Side-chain swaps in an antibody Fv modelled against a YcfA family protein

The starting design was an antibody Fv that sat across helix, strand and loop residues of a YcfA family protein, using all three VH CDR loops and CDR-L3. All structures and binding effects described here came from computation, and none was measured.

Target sequence: MKKISPTDWKTQVRIFEKAGCTFIRQSGDHLIFHHPSAKRAVVIPRYDEVPVTIILNNMKTIGMTREDYLRQIHE

Starting Fv: VH: QVQLVQSGAEVKKPGSSVKVSCKASGYTLTDHDMHWVRQAPGQGLEWIGVIDVKYNFRAYNQKFKGRATITADKSTSTAYMELSSLRSEDTAVYYCARLRDEYGEAGLDLDVWGQGTLVTVSS VL: QIQLTQSPSSLSASVGDRVTITCSASSSRKYMYWYQQKPGKAPKAWIYKTSNLDSGVPSRFSGSGSGTDYTLTISSLQPEDFATYYCQQSLNSRFTFGGGTKVEIK

Numbering is sequential along each chain and follows no antibody scheme. Binder residues carry a VH or VL label, and the rest belong to the target.

Target Arg46 was a hub of the starting interface, forming salt bridges with VH Asp33 and VH Asp52 and a hydrogen bond with VL Ser93. In CDR-H2, VH Tyr55 lay on a hydrophobic patch of the target, VH Phe57 rested against Gln26, Asp29, Leu31 and Arg46, and the backbone of VH Arg58 hydrogen-bonded to Gln26. From CDR-H3, VH Asp101 paired with Lys10. In CDR-L3, VL Asn92 met the target loop at Tyr47 and Asp48, while VL Arg94 paired with Asp29. Each variant was made from the template, meaning the best design so far.

Variant 1. VH Asp52→Gln together with VL Asn92→Gly ranked far worse than the template. The aspartate had packed against target Arg46 and paired with its charge. The asparagine had rested on Tyr47 and hydrogen-bonded with Asp48. Glutamine lacks the charge and glycine has no side chain, so either swap could have contributed. The variant had no reliable pose to help separate them.

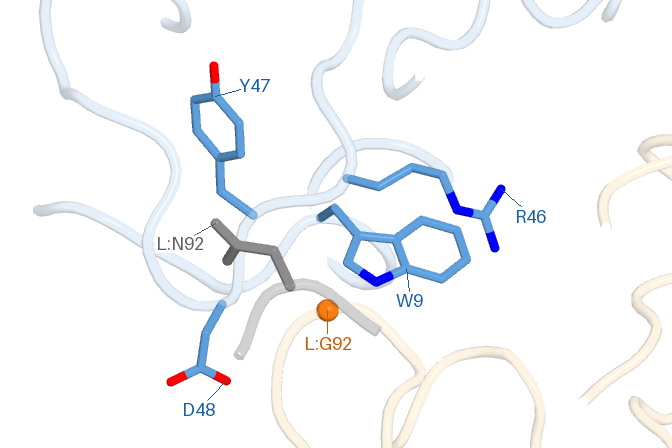
VL Asn92→Gly, with the old residue in gray, the new one in orange, and target Trp9, Arg46, Tyr47 and Asp48 in blue. Here and below, any dashes link polar atoms that lie close in one sampled model; a bond that most other predictions lack is treated as absent in the text.

Variant 2. Combining VH Asp33→Lys with VL Asn92→Asp scored below the template. The model could not place this Fv with confidence. Judging from the starting pose, CDR-H1 would have presented a positive charge to its former salt-bridge partner Arg46, and CDR-L3 a negative one to Asp48. Repulsion was plausible at either site, but neither swap was tested alone.

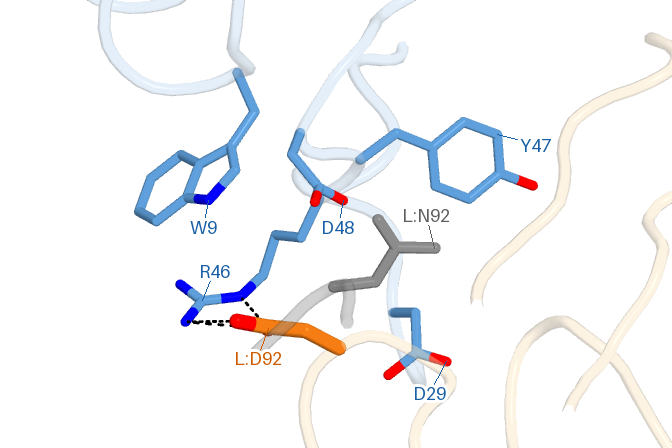
VL Asn92→Asp with target Trp9, Asp29, Arg46, Tyr47 and Asp48.

Variant 3. VL Asn92→Val was predicted to weaken binding greatly. The asparagine had combined packing on Tyr47 with hydrogen bonding to the backbone of Asp48. Valine is similar in size, but its side chain cannot hydrogen-bond and it branches close to the main chain. No dependable pose emerged, so a need for the amide's polarity or shape was only an inference.

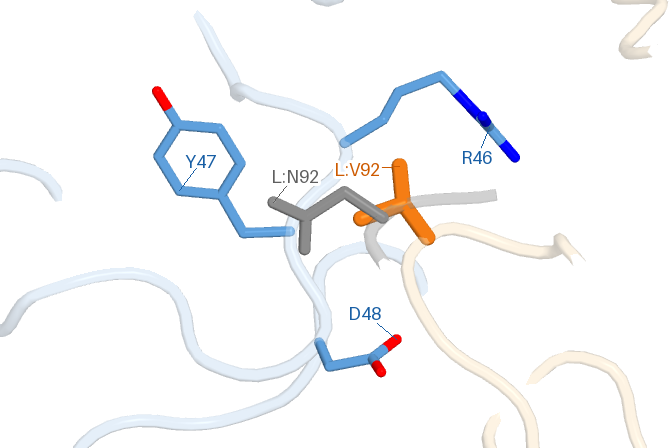
VL Asn92→Val beside target Arg46, Tyr47 and Asp48.

Variant 4. With VH Tyr55→Glu, predicted affinity decreased sharply. The tyrosine had covered target Trp9, Val13, Phe23, Leu31 and Phe33 while hydrogen-bonding to Glu17, a good match for a greasy patch with a polar rim. The new contacts could not be established. Glutamate probably suited neither part of the site, since it would bring a charge onto the nonpolar surface and close to another acid.

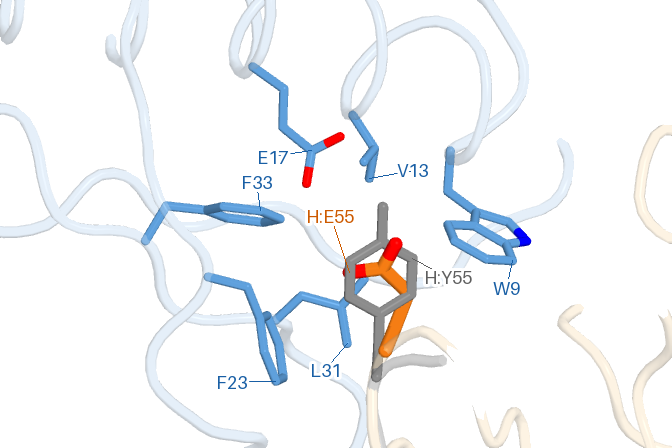
VH Tyr55→Glu among target Trp9, Val13, Glu17, Phe23, Leu31 and Phe33.

Variant 5. VH Phe57→Arg came out far behind in the prediction. The ring had offered a flat, neutral surface to Gln26, Asp29, Leu31 and Arg46. Arginine might pair with Asp29, but it is more flexible and would carry a positive charge toward Arg46. Its actual placement remained uncertain, as did the pose of the whole Fv.

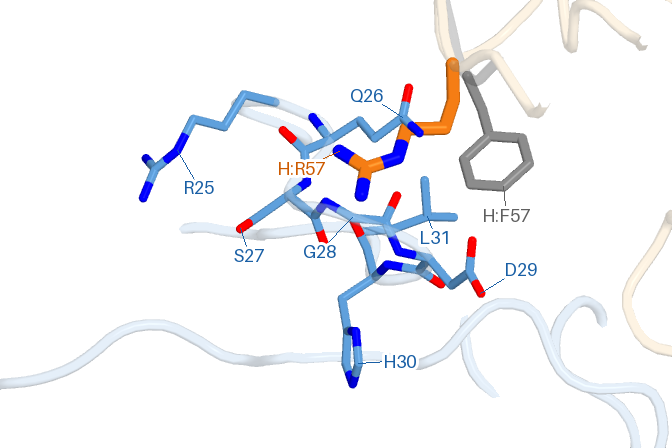
VH Phe57→Arg, with the variant laid onto the earlier design's pose beside target residues Arg25 through Leu31.

Variant 6. VL Asn92→Arg scored far below the template. A positive residue near target Asp48 might look attractive, yet the model found no convincing pose. The asparagine's contacts with Tyr47 and the Asp48 backbone probably depended on a short side chain fitting closely against the loop, which a long arginine would struggle to reproduce.

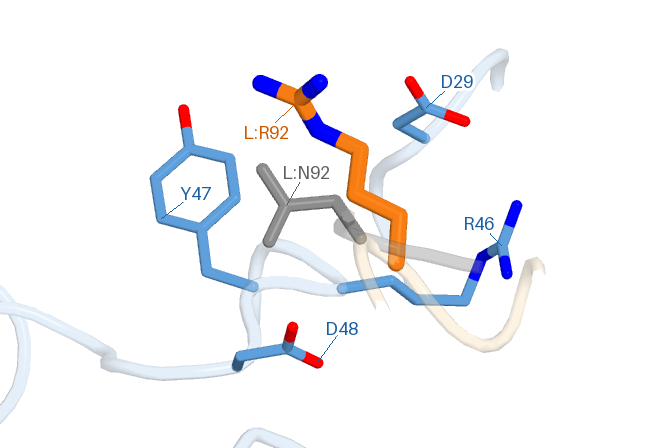
VL Asn92→Arg with target Asp29, Arg46, Tyr47 and Asp48.

Variant 7. For VL Ser93→Glu, the result was a large decrease in predicted affinity. The serine had hydrogen-bonded to target Arg46, and glutamate could in principle have made a salt bridge there, but no trustworthy pose supported that. With VH Asp33 and VH Asp52 already around the arginine, a further, longer acid may have crowded the site or concentrated too much negative charge.

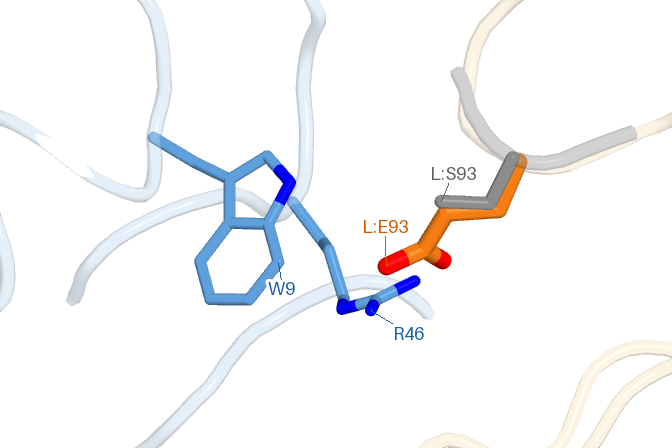
VL Ser93→Glu, with the variant laid onto the earlier design's pose near target Trp9 and Arg46.

Variant 8. VH Arg58→Val ranked worse than the template. The backbone hydrogen bond to Gln26 disappeared, the valine made no lasting target contact, and the Fv shifted. VH Asp33 and VH Asp52 left Arg46 for Lys10, while VH Lys54 paired with Glu17. Those new salt bridges apparently did not compensate. A side-chain swap can cost a backbone contact, perhaps here because branched valine altered the local conformation.

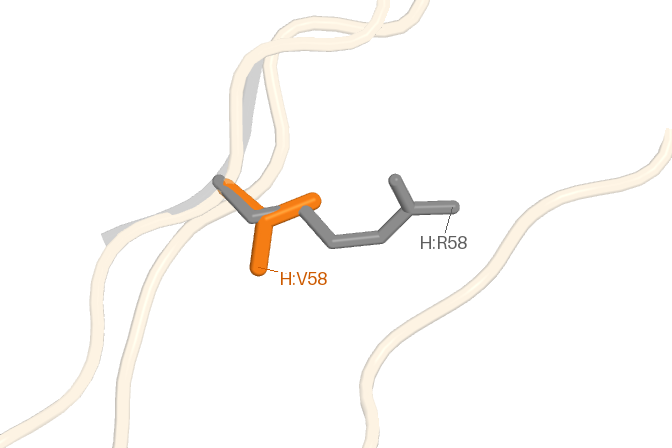
VH Arg58→Val, with the old binder laid onto the new pose and no target residue close enough to be drawn.

Variant 9. The pair VL Asn92→Lys and VL Ser93→Ile was predicted to weaken binding severely. It replaced the small polar residues serving Tyr47, Asp48 and Arg46 with a long cation and a bulky hydrophobe, and left the pose unresolved. The individual effects could not be separated, though the result fitted the idea that this stretch of CDR-L3 needed compact hydrogen-bonding groups.

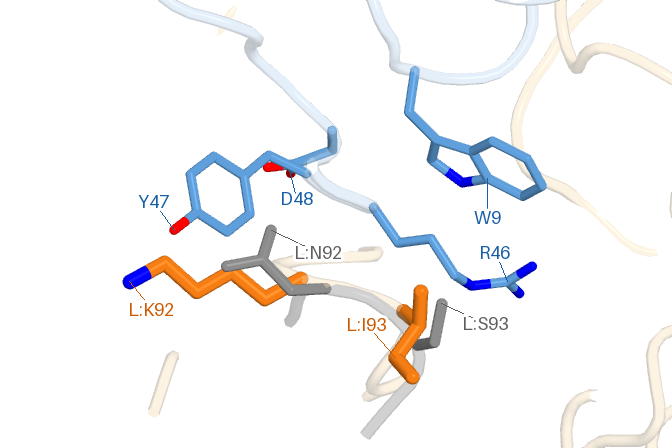
VL Asn92→Lys and VL Ser93→Ile with target Trp9, Arg46, Tyr47 and Asp48.

Variant 10. VH Asp52→Tyr ranked about level with the template and was not kept. The position gave up its packing and salt bridge with Arg46, but the new ring lay against Trp9 and Lys10, and VH Asp33 gained a salt bridge to Lys10. The gains seemed to offset the loss, suggesting that an acid was dispensable here when other contacts took its place.

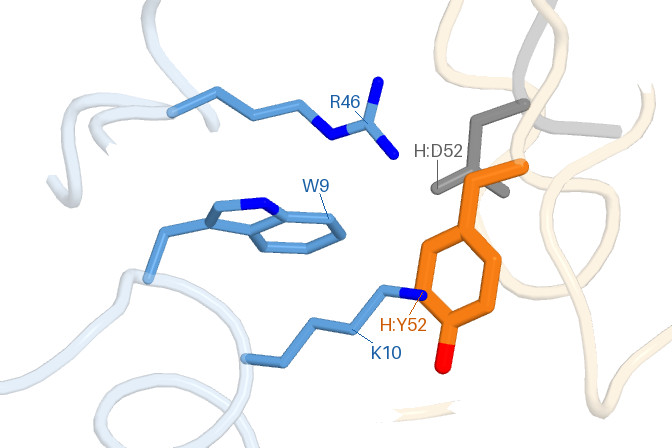
VH Asp52→Tyr with target Trp9, Lys10 and Arg46.

Variant 11. VH Glu102→Asp came out ahead in the prediction and became the new template. The swap shortened a CDR-H3 side chain by one methylene while preserving its charge. Neither version touched the target consistently, and elsewhere VH Phe57 lost its packing against Asp29. The contacts did not explain the gain, although an effect on loop conformation was possible.

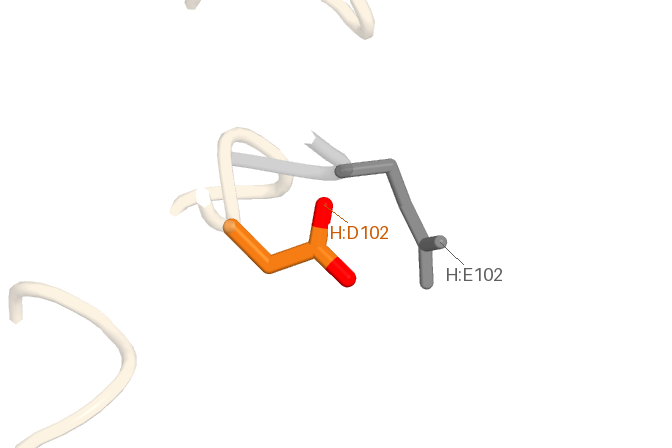
VH Glu102→Asp, with no target residue near enough to be drawn.

Variant 12. VH Leu108→Lys was predicted to strengthen binding and was carried forward alongside VH Asp102. The leucine, also in CDR-H3, had only grazed target Asp48, whereas the lysine formed a salt bridge with Asp8. A long, positive side chain plausibly suited these acidic loops better. VH Phe57 regained Asp29 and lost Gln26, and the improvement came despite VH Asp101 now lying near the like-charged Asp8.

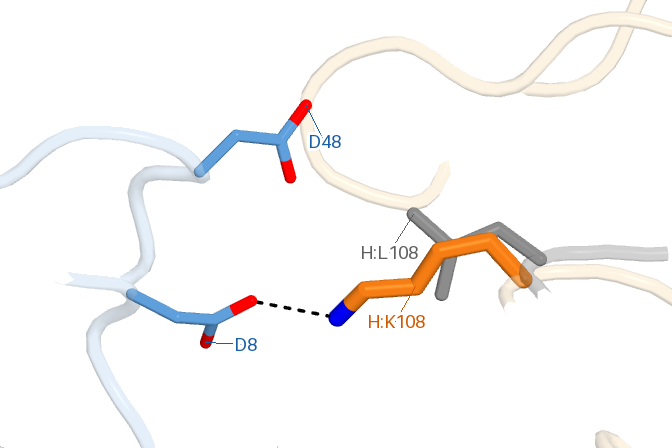
VH Leu108→Lys with target Asp8 and Asp48.

Variant 13. VH Leu99→Ile plus VL Leu91→Lys scored above the template, and both swaps were kept. VH Leu99 had brushed Lys10, while the isoleucine had no steady contact. At VL position 91, old and new residues alike only skimmed Asp48. The larger changes were elsewhere in CDR-H3. VH Ala106 gained packing on Trp9 and a hydrogen bond from its backbone to Asp8, and VH Lys108 traded its Asp8 salt bridge for packing on Asp48. VH Asp101 lost both its close approach to Asp8 and a backbone hydrogen bond to Lys10. The benefit may have come from reseating this loop, but neither swap could be credited alone.

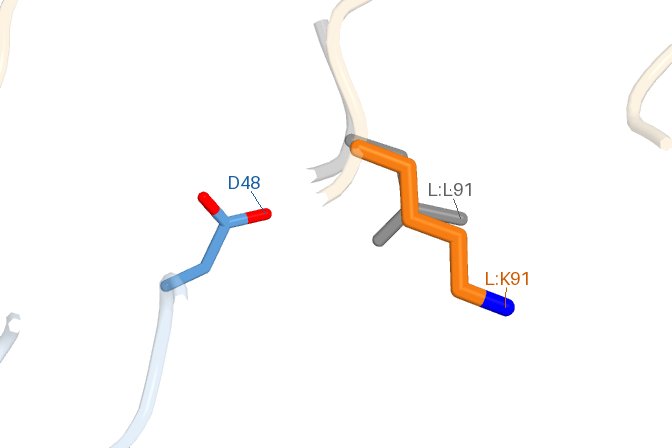
VL Leu91→Lys near target Asp48.

Variant 14. VH Phe57→Arg, tried on the updated template, again ranked far worse. This time the contacts could be read. Where the ring had packed on Asp29 and Arg46, arginine formed a salt bridge with Asp29, hydrogen-bonded to Gln26 and the Gly28 backbone, and lay against Gln26 and the like-charged Arg46. Meanwhile, Arg46 lost its salt bridge with VH Asp33, which turned to Lys10, and its packing with VH Asp52. VH Tyr55 also lost Val13. Disturbing the established interface probably cost more than the new polar contacts returned.

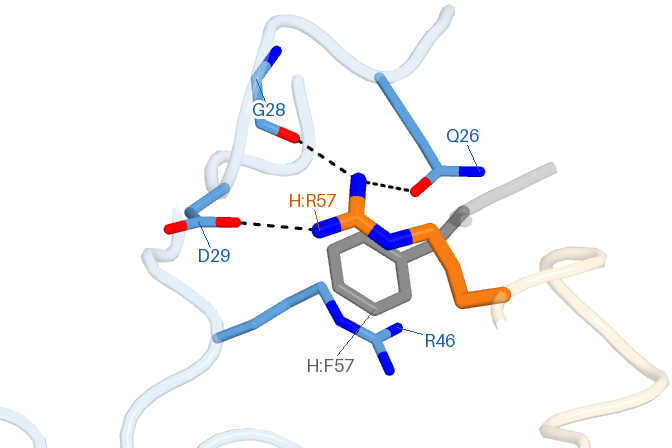
VH Phe57→Arg with target Gln26, Gly28, Asp29 and Arg46.

Variant 15. The reversal VH Lys108→Leu decreased predicted affinity steeply. Lysine had packed on Asp48, but leucine found no stable contact, and VH Ala106 lost its hold on Asp8 and Trp9. Relief of a like-charge approach between VH Glu105 and Asp8 did not make up the difference. Since the lysine's salt bridge was already absent from this template, its value may have lain in positioning CDR-H3 and complementing the generally acidic surface.

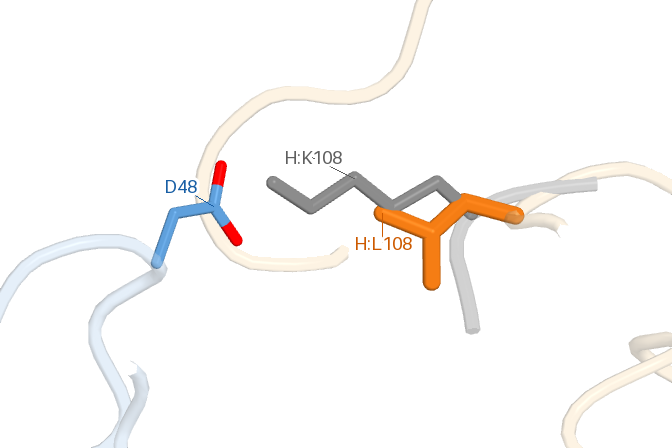
VH Lys108→Leu near target Asp48.

Variant 16. VH Asn56→His left the ranking essentially unchanged, so the template stayed. The asparagine had made glancing contact with Gln26, and the histidine touched Phe23 and Gln26 just as lightly. Despite lying between VH Tyr55 and VH Phe57, this position appeared to contribute little with either side chain.

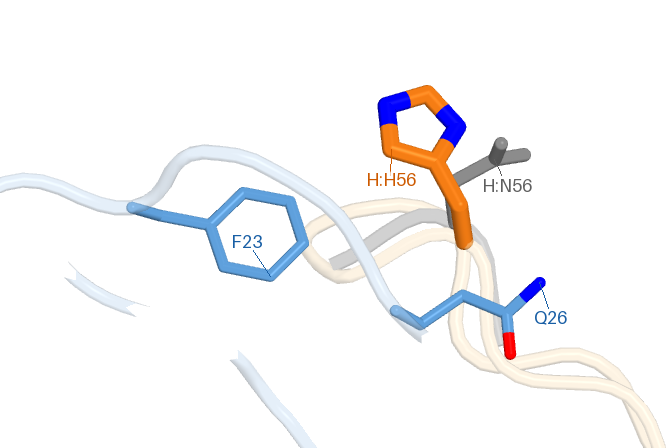
VH Asn56→His with target Phe23 and Gln26.

Variant 17. VH Phe57→Ile came out behind the template in the prediction. The Fv shifted, and the isoleucine settled on Trp9, Phe23 and Leu31 instead of the ring's partners, Asp29 and Arg46. VH Asp33 and VH Asp52 switched from Arg46 to Lys10, as in variant 8. Hydrophobicity alone therefore seemed insufficient, and the flat aromatic shape probably helped maintain the pose.

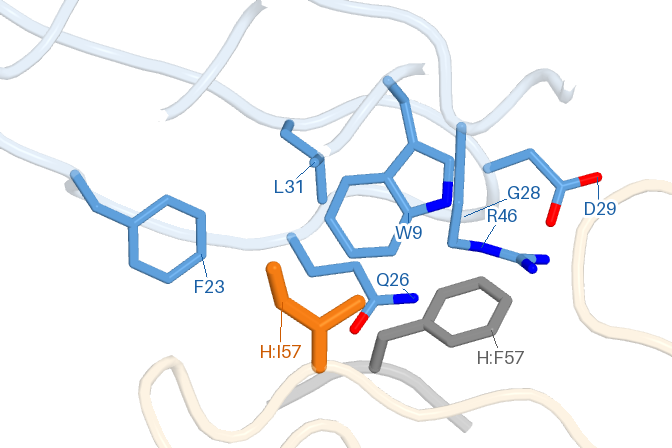
VH Phe57→Ile with target Trp9, Phe23, Gln26, Gly28, Asp29, Leu31 and Arg46.

The best design overall was variant 13, carrying VH Leu99→Ile, VH Glu102→Asp, VH Leu108→Lys and VL Leu91→Lys. It ranked far better than the starting Fv, and its interface was predicted with confidence.

Final Fv: VH: QVQLVQSGAEVKKPGSSVKVSCKASGYTLTDHDMHWVRQAPGQGLEWIGVIDVKYNFRAYNQKFKGRATITADKSTSTAYMELSSLRSEDTAVYYCARIRDDYGEAGKDLDVWGQGTLVTVSS VL: QIQLTQSPSSLSASVGDRVTITCSASSSRKYMYWYQQKPGKAPKAWIYKTSNLDSGVPSRFSGSGSGTDYTLTISSLQPEDFATYYCQQSKNSRFTFGGGTKVEIK

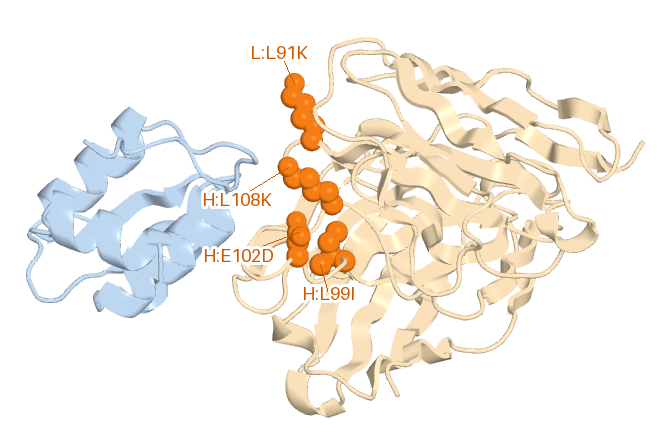
The whole final complex, with the target in pale blue, the binder in pale orange, and the side chains that differ from the start as orange spheres.

Against this target, the predictions favored an aromatic core with closely fitted polar contacts around it. VH Tyr55 covered the hydrophobic patch and reached Glu17, while VH Phe57 laid a neutral ring against Asp29 and Arg46. Target Arg46 was held by the acids VH Asp33 and VH Asp52 and the small hydroxyl side chain of VL Ser93, although tyrosine was an even trade at VH position 52. The short amide of VL Asn92 suited Tyr47 and Asp48, and every variant replacing it fell behind. VL Arg94 supplied a positive partner for Asp29 but was never varied.

The predicted gains came from CDR-H3 and a paired swap involving VL position 91, at residues that initially had little or no target contact. Lysine at VH position 108, near Asp8 and Asp48, had the clearest support because it was tested in both directions. Aspartate was preferred at VH position 102, while VH Ile99 and VL Lys91 were supported only as a pair. The predictions argued against an acid on the hydrophobic patch, positive charge beside Arg46, long or branched residues at VL positions 92 and 93, and swaps that moved the Fv off Arg46, even when new salt bridges formed elsewhere.